# Designing a minibinder against a Methylovulum DUF6156 family protein

The target, a DUF6156 family protein from Methylovulum or possibly one domain of it: MNDKPLMNDTTARYFLSYSSVKLPLKLVNEITEADLNYRNFYYRGYYDAAGQLLHCQKIVYNEEASEHHYRYDENGMLVWAQISEDDEVREIDL

The starting design, a helical binder of 90 residues: GQVTAAERAREYLKEKENAKDVYRVVKRRYQRLKNANNLINDSNVEQMMAQYEQMQEDADESQLEQLQQILERAAPILNQDLAALAARQQ

This is the structural model for those sequences.
């Protein structure tokens, strides 16, 4: 099984929630790293230069509760997602 | 603010996922301590986990909020126990 490149070399961004009902998650309510000291629930996301979310993690009490990875076609349409949760991994082809 | 029925259902599902995530963190920490034969400082943790497991997917929002609040108190206590265990084992 090949290990796919999952991210460009970008800085992590942090958010309090998401607003979407479909994948990819639309992360919202961005916060700074300084704000993390006061939060038990937040999202850490990584974006490409085009502003597309490549992967993100939900952090709960300083542990990763879940992780999403996304791939897009050349038109920016989501074509693949991987969701890791509680040692289970599932993949969705779109 | 005012929300539609679909938005209310979505917010409820987010609350269920948050409670599930806290439960999983608590359970993971508890199991690590128990597997190491370490004393656990909060004797209510097994009861809290059992209550969550009985809640099932049919719990209402009030039940979820109450249980999540209880589980949230346990998570940092168990983390302190794990840190103490690690310091002793160095």
């Amino acid at each position: 099984m090949n290990d796919k490149p999952l991210m460009n070399d970008t800085t992590a961004r942090y958010f309090l929630s998401y607003s979407s009902v479909k994948l990819p998650l639309k992360l919202v309510n961005e916060i700074t790293e300084a704000d993390l000291n006061y939060r038990n629930f937040y999202y850490r996301g990584y974006y490409d230069a085009a502003g597309q979310l490549l992967h993100c993690q939900k952090i709960v009490y300083n542990e990763e509760a879940s992780e999403h990875h996304y791939r897009y076609d050349e038109n920016g349409m989501l074509v693949w997602a991987q969701i890791s949760e509680d040692d289970e991994v599932r993949e969705i082809d779109l | 603010g005012q929300v539609t029925a679909a938005e209310r259902a979505r917010e409820y599902l987010k609350e269920k996922e948050n409670a599930k995530d806290v439960y999983r963190v608590v359970k993971r920490r508890y199991q690590r301590l128990k597997n190491a034969n370490n004393l656990i400082n909060d004797s209510n943790v097994e009861q809290m986990m059992a209550q969550y497991e009985q809640m099932q997917e049919d719990a209402d929002e009030s039940q979820l909020e109450q249980l999540q609040q209880i589980l949230e108190r346990a998570a940092p206590i168990l983390n302190q126990d794990l840190a103490a265990l690690a310091a002793r084992q160095q």

The site lay across the target's strands and neighboring loops. It offered aromatic side chains at Y18, F41 and Y61, small nonpolar ones at V21, V60 and A65, a positive charge at K58, and negative charges at E63, E85 and D86. The binder faced it mainly with helix 1, joined by helix 3 near F41 and Y61.

All structures and binding effects described here were computed, not measured. Each design was made from, and compared with, the incumbent, the best design up to that point. Replacements always refer to the binder.

## Design 1: R10N+N18L+R28Y

In helix 1, R10 grazed target V21, N18 lay against F41 and hydrogen-bonded to K58, and R28 formed a salt bridge with E63. Replacing them was predicted to weaken binding greatly, and the binder could not be placed reliably. Losing the polar pairings may have mattered, but the three effects could not be separated.

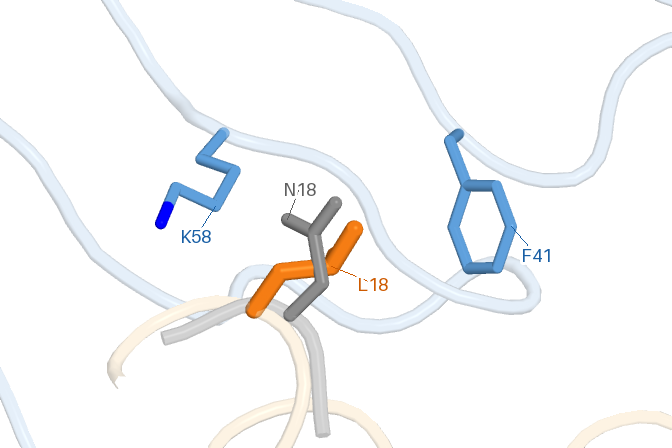
N18L beside target F41 and K58, with the old side chain gray, the new one orange and target residues blue. Here and below, any dashes link polar atoms that lie close in one sampled model; some don't hold up in repeat predictions, and the text doesn't count them.

## Design 2: V25R+R32Y+Q68M

Binder V25 rested on target V60 and E63, R32 paired with E63, and Q68 in helix 3 brushed F41. Predicted binding fell sharply, with no dependable pose. Crowding at position 25 and the lost charge at 32 were both plausible causes.

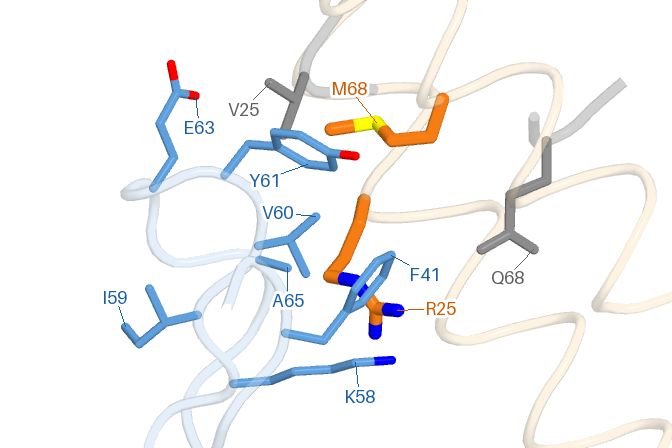
V25R and Q68M, laid onto the earlier pose, with target F41, V60, Y61 and E63.

## Design 3: E72Q

E72, in helix 3, lay against target F41 and Y61. The amide was predicted to leave binding about the same, and the incumbent stayed. Q72 kept only the Y61 contact, so neither the charge nor the touch on F41 seemed essential.

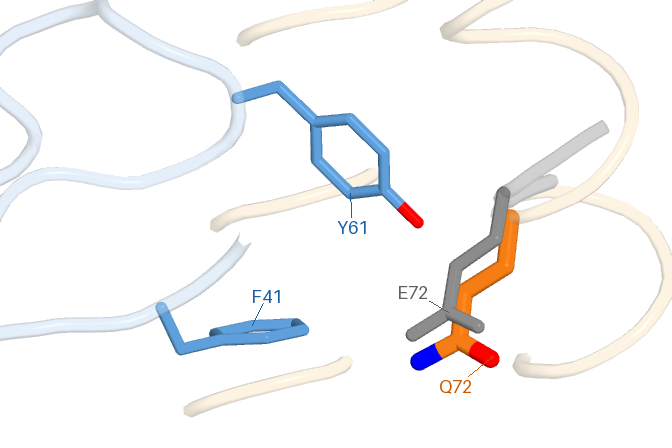
E72Q with target F41 and Y61.

## Design 4: D21E+R29N+E72W

Binder D21 sat among target K58, V60 and A65, salt-bridged to K58 but close to the like-charged E85. R29 bound E63 and the Y61 backbone, while E72 touched F41 and Y61. A large loss of binding was predicted, and the pose became uncertain. Each replacement altered reach or bulk at an existing contact, so any could have contributed.

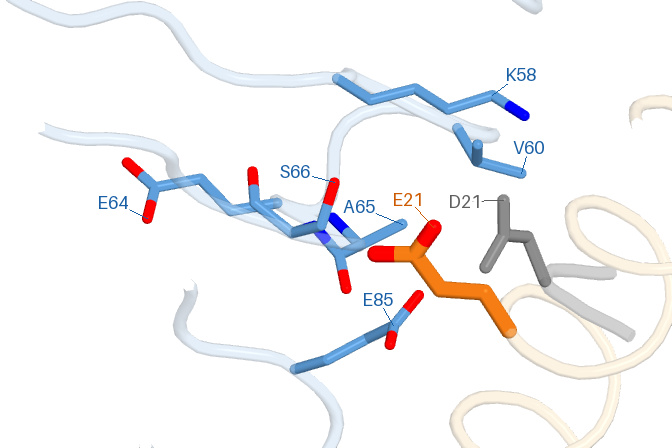
D21E, laid onto the earlier pose, near target K58, V60, A65 and E85.

## Design 5: R10I+E17L+V22T

R10 and E17 made glancing contact with target V21 and K58, respectively, and V22 nestled against F41 and Y61. Predicted binding hardly changed, and the replacements were not kept. I10 settled against V21, L17 skimmed Y18 and K58, T22 lost F41, and binder R24 picked up E85. Gains and losses may have canceled.

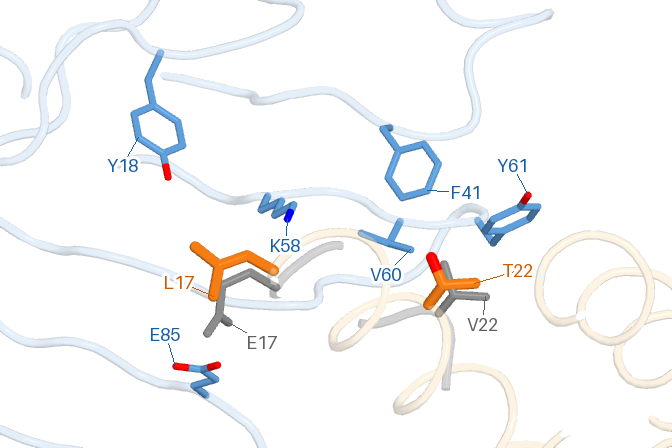
V22T and E17L with target Y18, F41, K58 and Y61.

## Design 6: V25R

This time the valine against target V60 and E63 was replaced alone. Arginine was predicted to weaken binding severely, leaving no trustworthy pose. Despite the acid nearby, a long charged side chain probably did not fit this compact contact, which could also account for design 2.

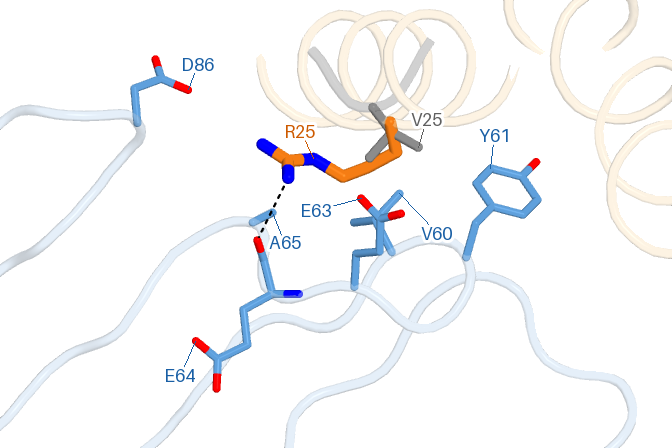
V25R near target V60, Y61 and E63.

## Design 7: R28H+R32H+E72D

Both arginines formed salt bridges with target E63, and E72 leaned on F41 and Y61. The combination was predicted to bind far more weakly and gave no reliable placement. Histidine, shorter and mostly neutral, would pair poorly with E63, although the shortened acid at 72 may have shared the blame.

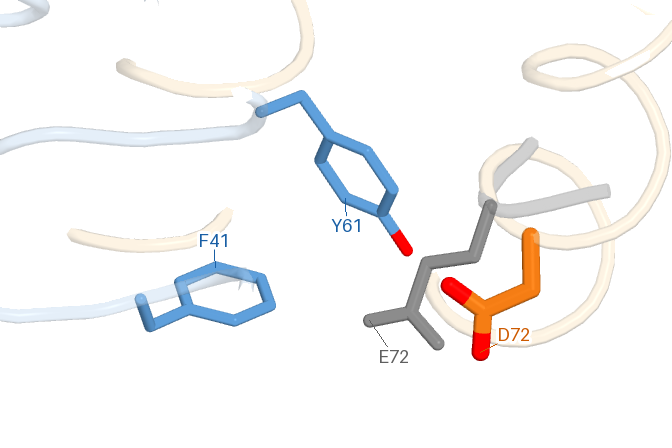
E72D, laid onto the earlier pose, with target F41 and Y61.

## Design 8: K14Y+E72F+P76W

K14 lay along target Y18 and hydrogen-bonded to its backbone. In helix 3, E72 touched F41 and Y61, and P76 touched Y61. The aromatic replacements were predicted to weaken binding, and the pose was unresolved. Their rings may have been too bulky for these contacts.

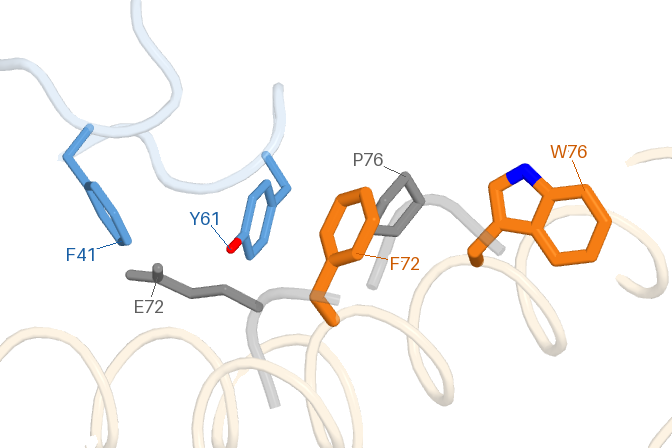
E72F and P76W beside target F41 and Y61.

## Design 9: E17Y+R29K+Q68N

E17 and Q68 only brushed target K58 and F41, respectively, whereas R29 engaged both E63 and the Y61 backbone. Weaker binding was predicted, again without a well-defined complex. Lysine might not reproduce arginine's spread of hydrogen bonds, but it was not tested alone.

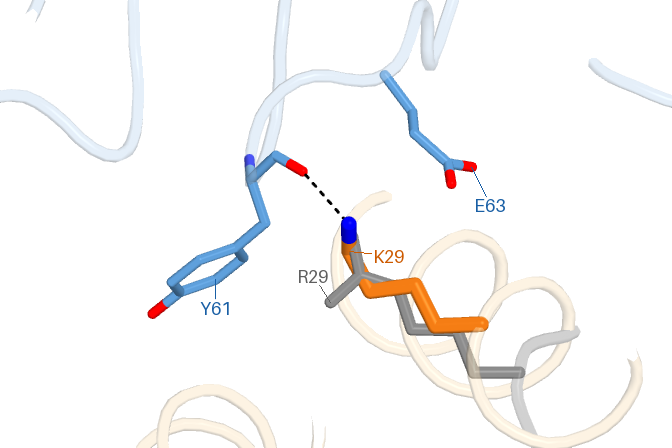
R29K with target Y61 and E63.

## Design 10: R29F

Here only R29, the link to target E63 and the Y61 backbone, was replaced. Predicted binding dropped steeply, and no convincing pose emerged. Phenylalanine can supply neither the salt bridge nor the hydrogen bond. Together with designs 4 and 9, this suggested a specific need for arginine.

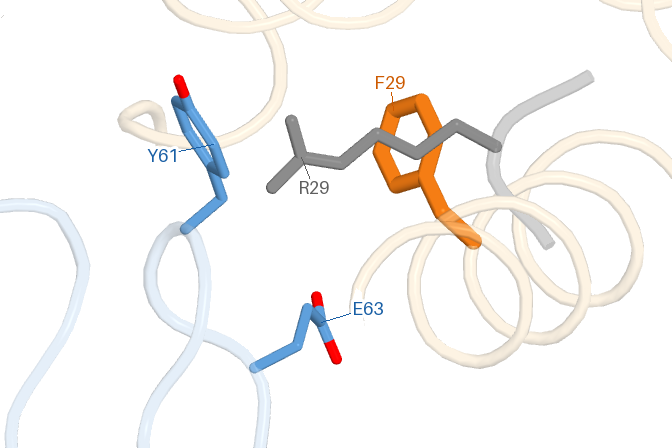
R29F with target Y61 and E63.

## Design 11: R10L

R10, toward the start of helix 1, scarcely reached target V21. Leucine was predicted to strengthen binding greatly, and this design became the incumbent. L10 rested against V21, while binder K14 gained a hydrogen bond to S17 and K20 a salt bridge with E85.

A nonpolar side chain probably suited this loop and helped seat the helix. Isoleucine had also reached V21 in design 5 without a net gain, so either its shape or the accompanying replacements may have held it back.

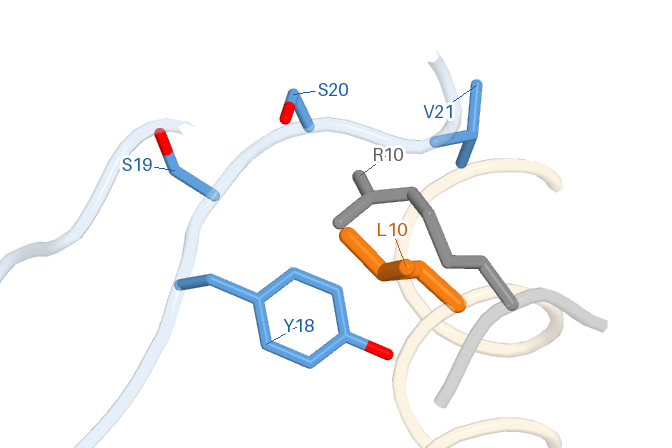
R10L beside target Y18, S19, S20 and V21.

## Design 12: E17R+D21Q+A75G

In the new incumbent, E17 hydrogen-bonded to target Y18, D21 paired with K58 beside V60 and A65, and A75 touched Y61. These replacements were predicted to weaken binding drastically, with no secure pose. Removing two acids near K58 was a likely cost, and glycine may also have loosened helix 3.

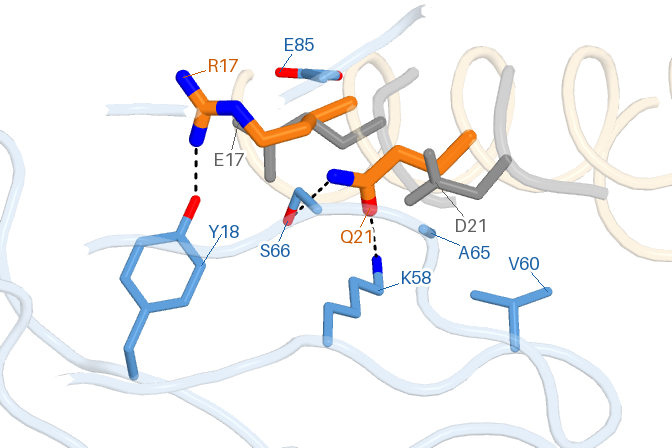
D21Q and E17R with target Y18, K58, V60 and A65.

## Design 13: K14Q

K14 lay against target Y18 and hydrogen-bonded to its backbone and to S17. Glutamine made no appreciable difference to predicted binding and was not adopted here. It kept the Y18 interactions but not the S17 bond, while L10 gained contact with Y18 and S19. The positive charge appeared dispensable.

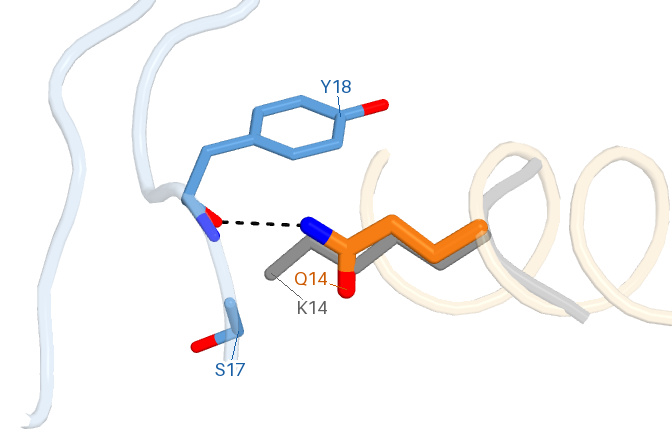
K14Q with target S17 and Y18.

## Design 14: K20R

K20 in helix 1 formed a salt bridge with target E85. Arginine was predicted to strengthen binding and was carried forward. The bridge persisted, and binder D21 no longer sat close to E85. Better pairing through the guanidinium group, and relief of that repulsion, may explain the gain.

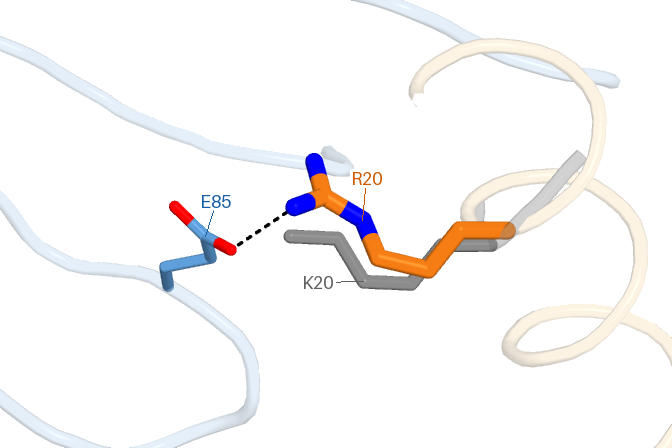
K20R with target E85.

## Design 15: R20Y

The newly placed R20, paired with target E85, was exchanged for tyrosine. Predicted binding weakened. Y20 merely grazed E85, and binder R24 lost its own bridge to that acid. New interactions from R24 to the A65 backbone and R28 to D86 apparently did not compensate.

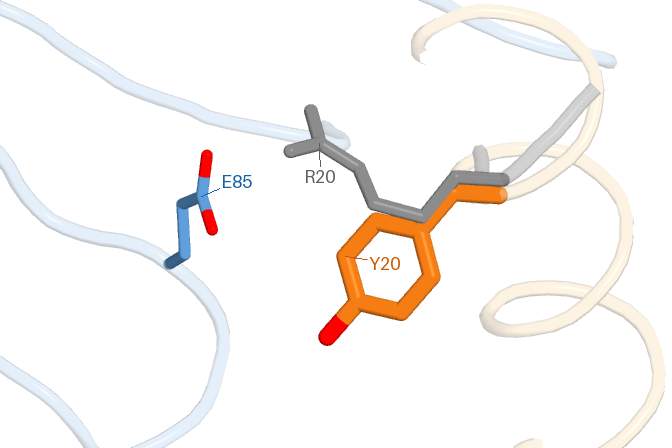
R20Y with target E85.

## Design 16: K16A+R24K+E53R

R24 bridged target E85 and D86, whereas K16 in helix 1 and E53 in helix 2 had no persistent target contact. Binding was predicted to be much weaker. K24 kept the E85 bridge and still touched D86, but no longer paired with it. That loss may have mattered, though A16 and R53, still without steady contacts, could have acted through the fold or overall charge.

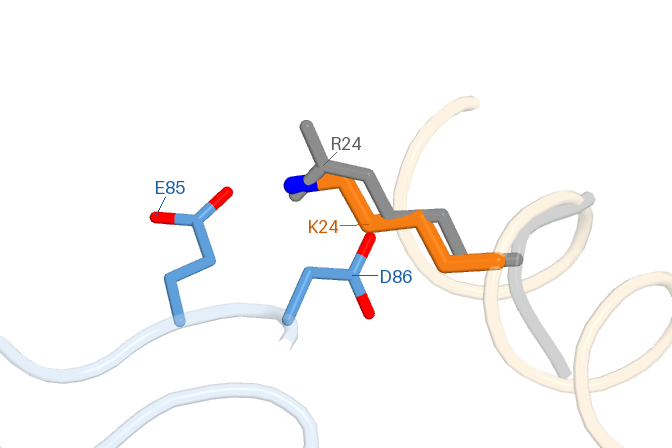
R24K with target E85 and D86.

## Design 17: K14Q+Q51A+A75V

K14 engaged target S17 and Y18, Q51 in helix 2 had no lasting target contact, and A75 touched Y61. Together the replacements were predicted to strengthen binding, and all three entered the incumbent.

Q14 preserved the lysine's interactions, A51 remained clear of the target, and V75 lay against Y61. Valine may have covered the ring better, or alanine stabilized helix 2. K14Q alone had been neutral on an earlier incumbent, and the contacts did not single out a cause.

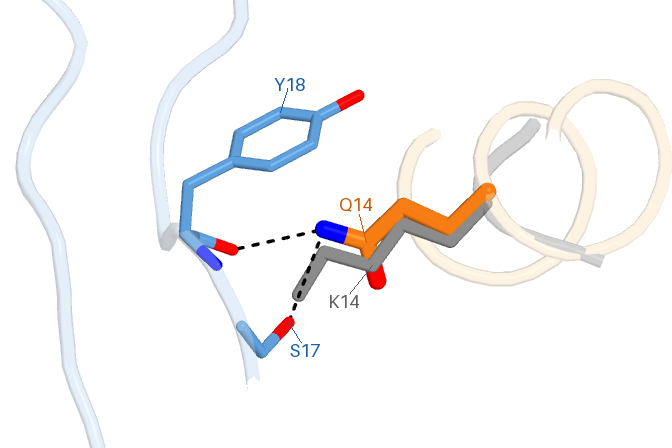
K14Q with target S17 and Y18.

## Design 18: D21P

D21 held its salt bridge with target K58 while touching V60 and A65. Proline was predicted to weaken binding greatly. The pose shifted, and P21 retained only V60. Binder L10 left Y18 and S19, and Q14 lost S17, despite new contacts such as R20 with D86 and R24 with D87. Proline probably distorted helix 1 as well as removing the charge.

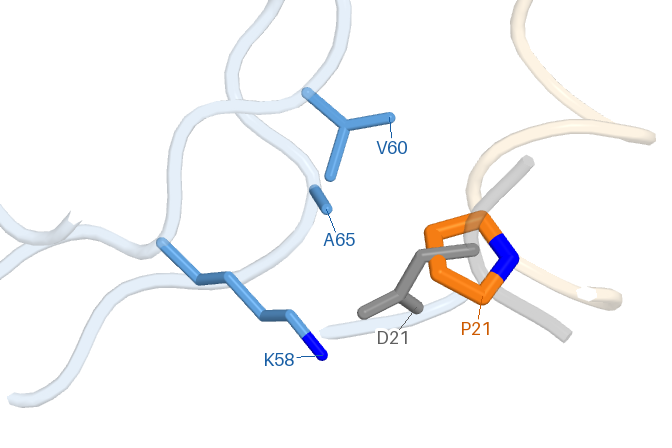
D21P with target K58, V60 and A65.

## Design 19: Q14D+R20A+R28E

Q14 hydrogen-bonded to target S17 and the Y18 backbone, R20 paired with E85, and R28 with E63 and D86. The prediction was a major weakening of binding. D14 only skimmed Y18 and Y43, A20 lost contact, and E28 faced the like-charged E63. Although L10 regained V21, the lost polar pairings and added repulsion probably outweighed it.

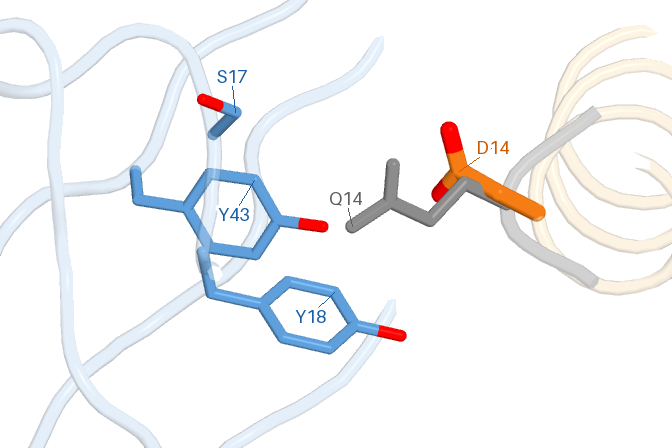
Q14D near target S17, Y18 and Y43.

## The final design

Design 17 was the best overall, carrying R10L+K14Q+K20R+Q51A+A75V relative to the start. It was predicted to bind far more strongly, with a confidently modeled interface.

Its sequence: GQVTAAERALEYLQEKENARDVYRVVKRRYQRLKNANNLINDSNVEQMMAAYEQMQEDADESQLEQLQQILERAVPILNQDLAALAARQQ

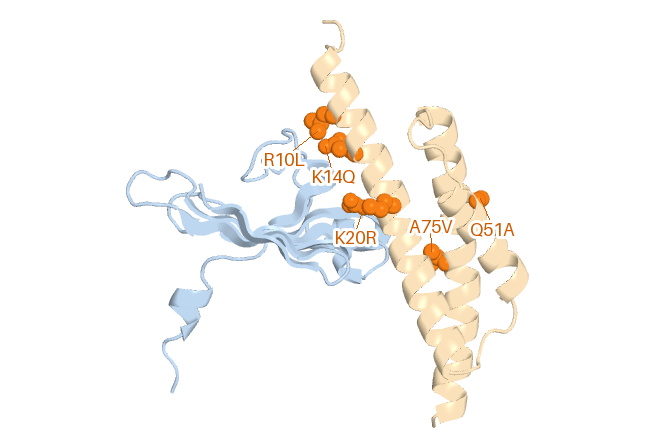
The final complex, with the target pale blue, the binder pale orange and side chains that differ from the start as orange spheres.

## What this target wants from a binder

The predictions favored a helix with nonpolar contacts and well-placed charges. Leucine at binder position 10, finally against target Y18 and S19, gave the largest predicted gain. Position 14 accepted lysine or glutamine, both able to hydrogen-bond to S17 and the Y18 backbone. In the middle, D21 and N18 addressed target K58, while compact V22 and V25 met F41 and V60.

The target's acids favored arginine: binder R20 for E85, R24 for E85 and D86, R28 for E63 and D86, and R29 for E63 and the Y61 backbone. Single replacements supported this at 20 and 29, while the evidence at 24 and 28 came from combinations. Helix 3 covered target Y61, with glutamate or glutamine tolerated at 72 and valine at 75.

The predictions argued against proline at 21, arginine at 25, and aromatic rings at 20 or 29. Less directly, they also discouraged large aromatics at 72 and 76, and a negative charge facing target E63.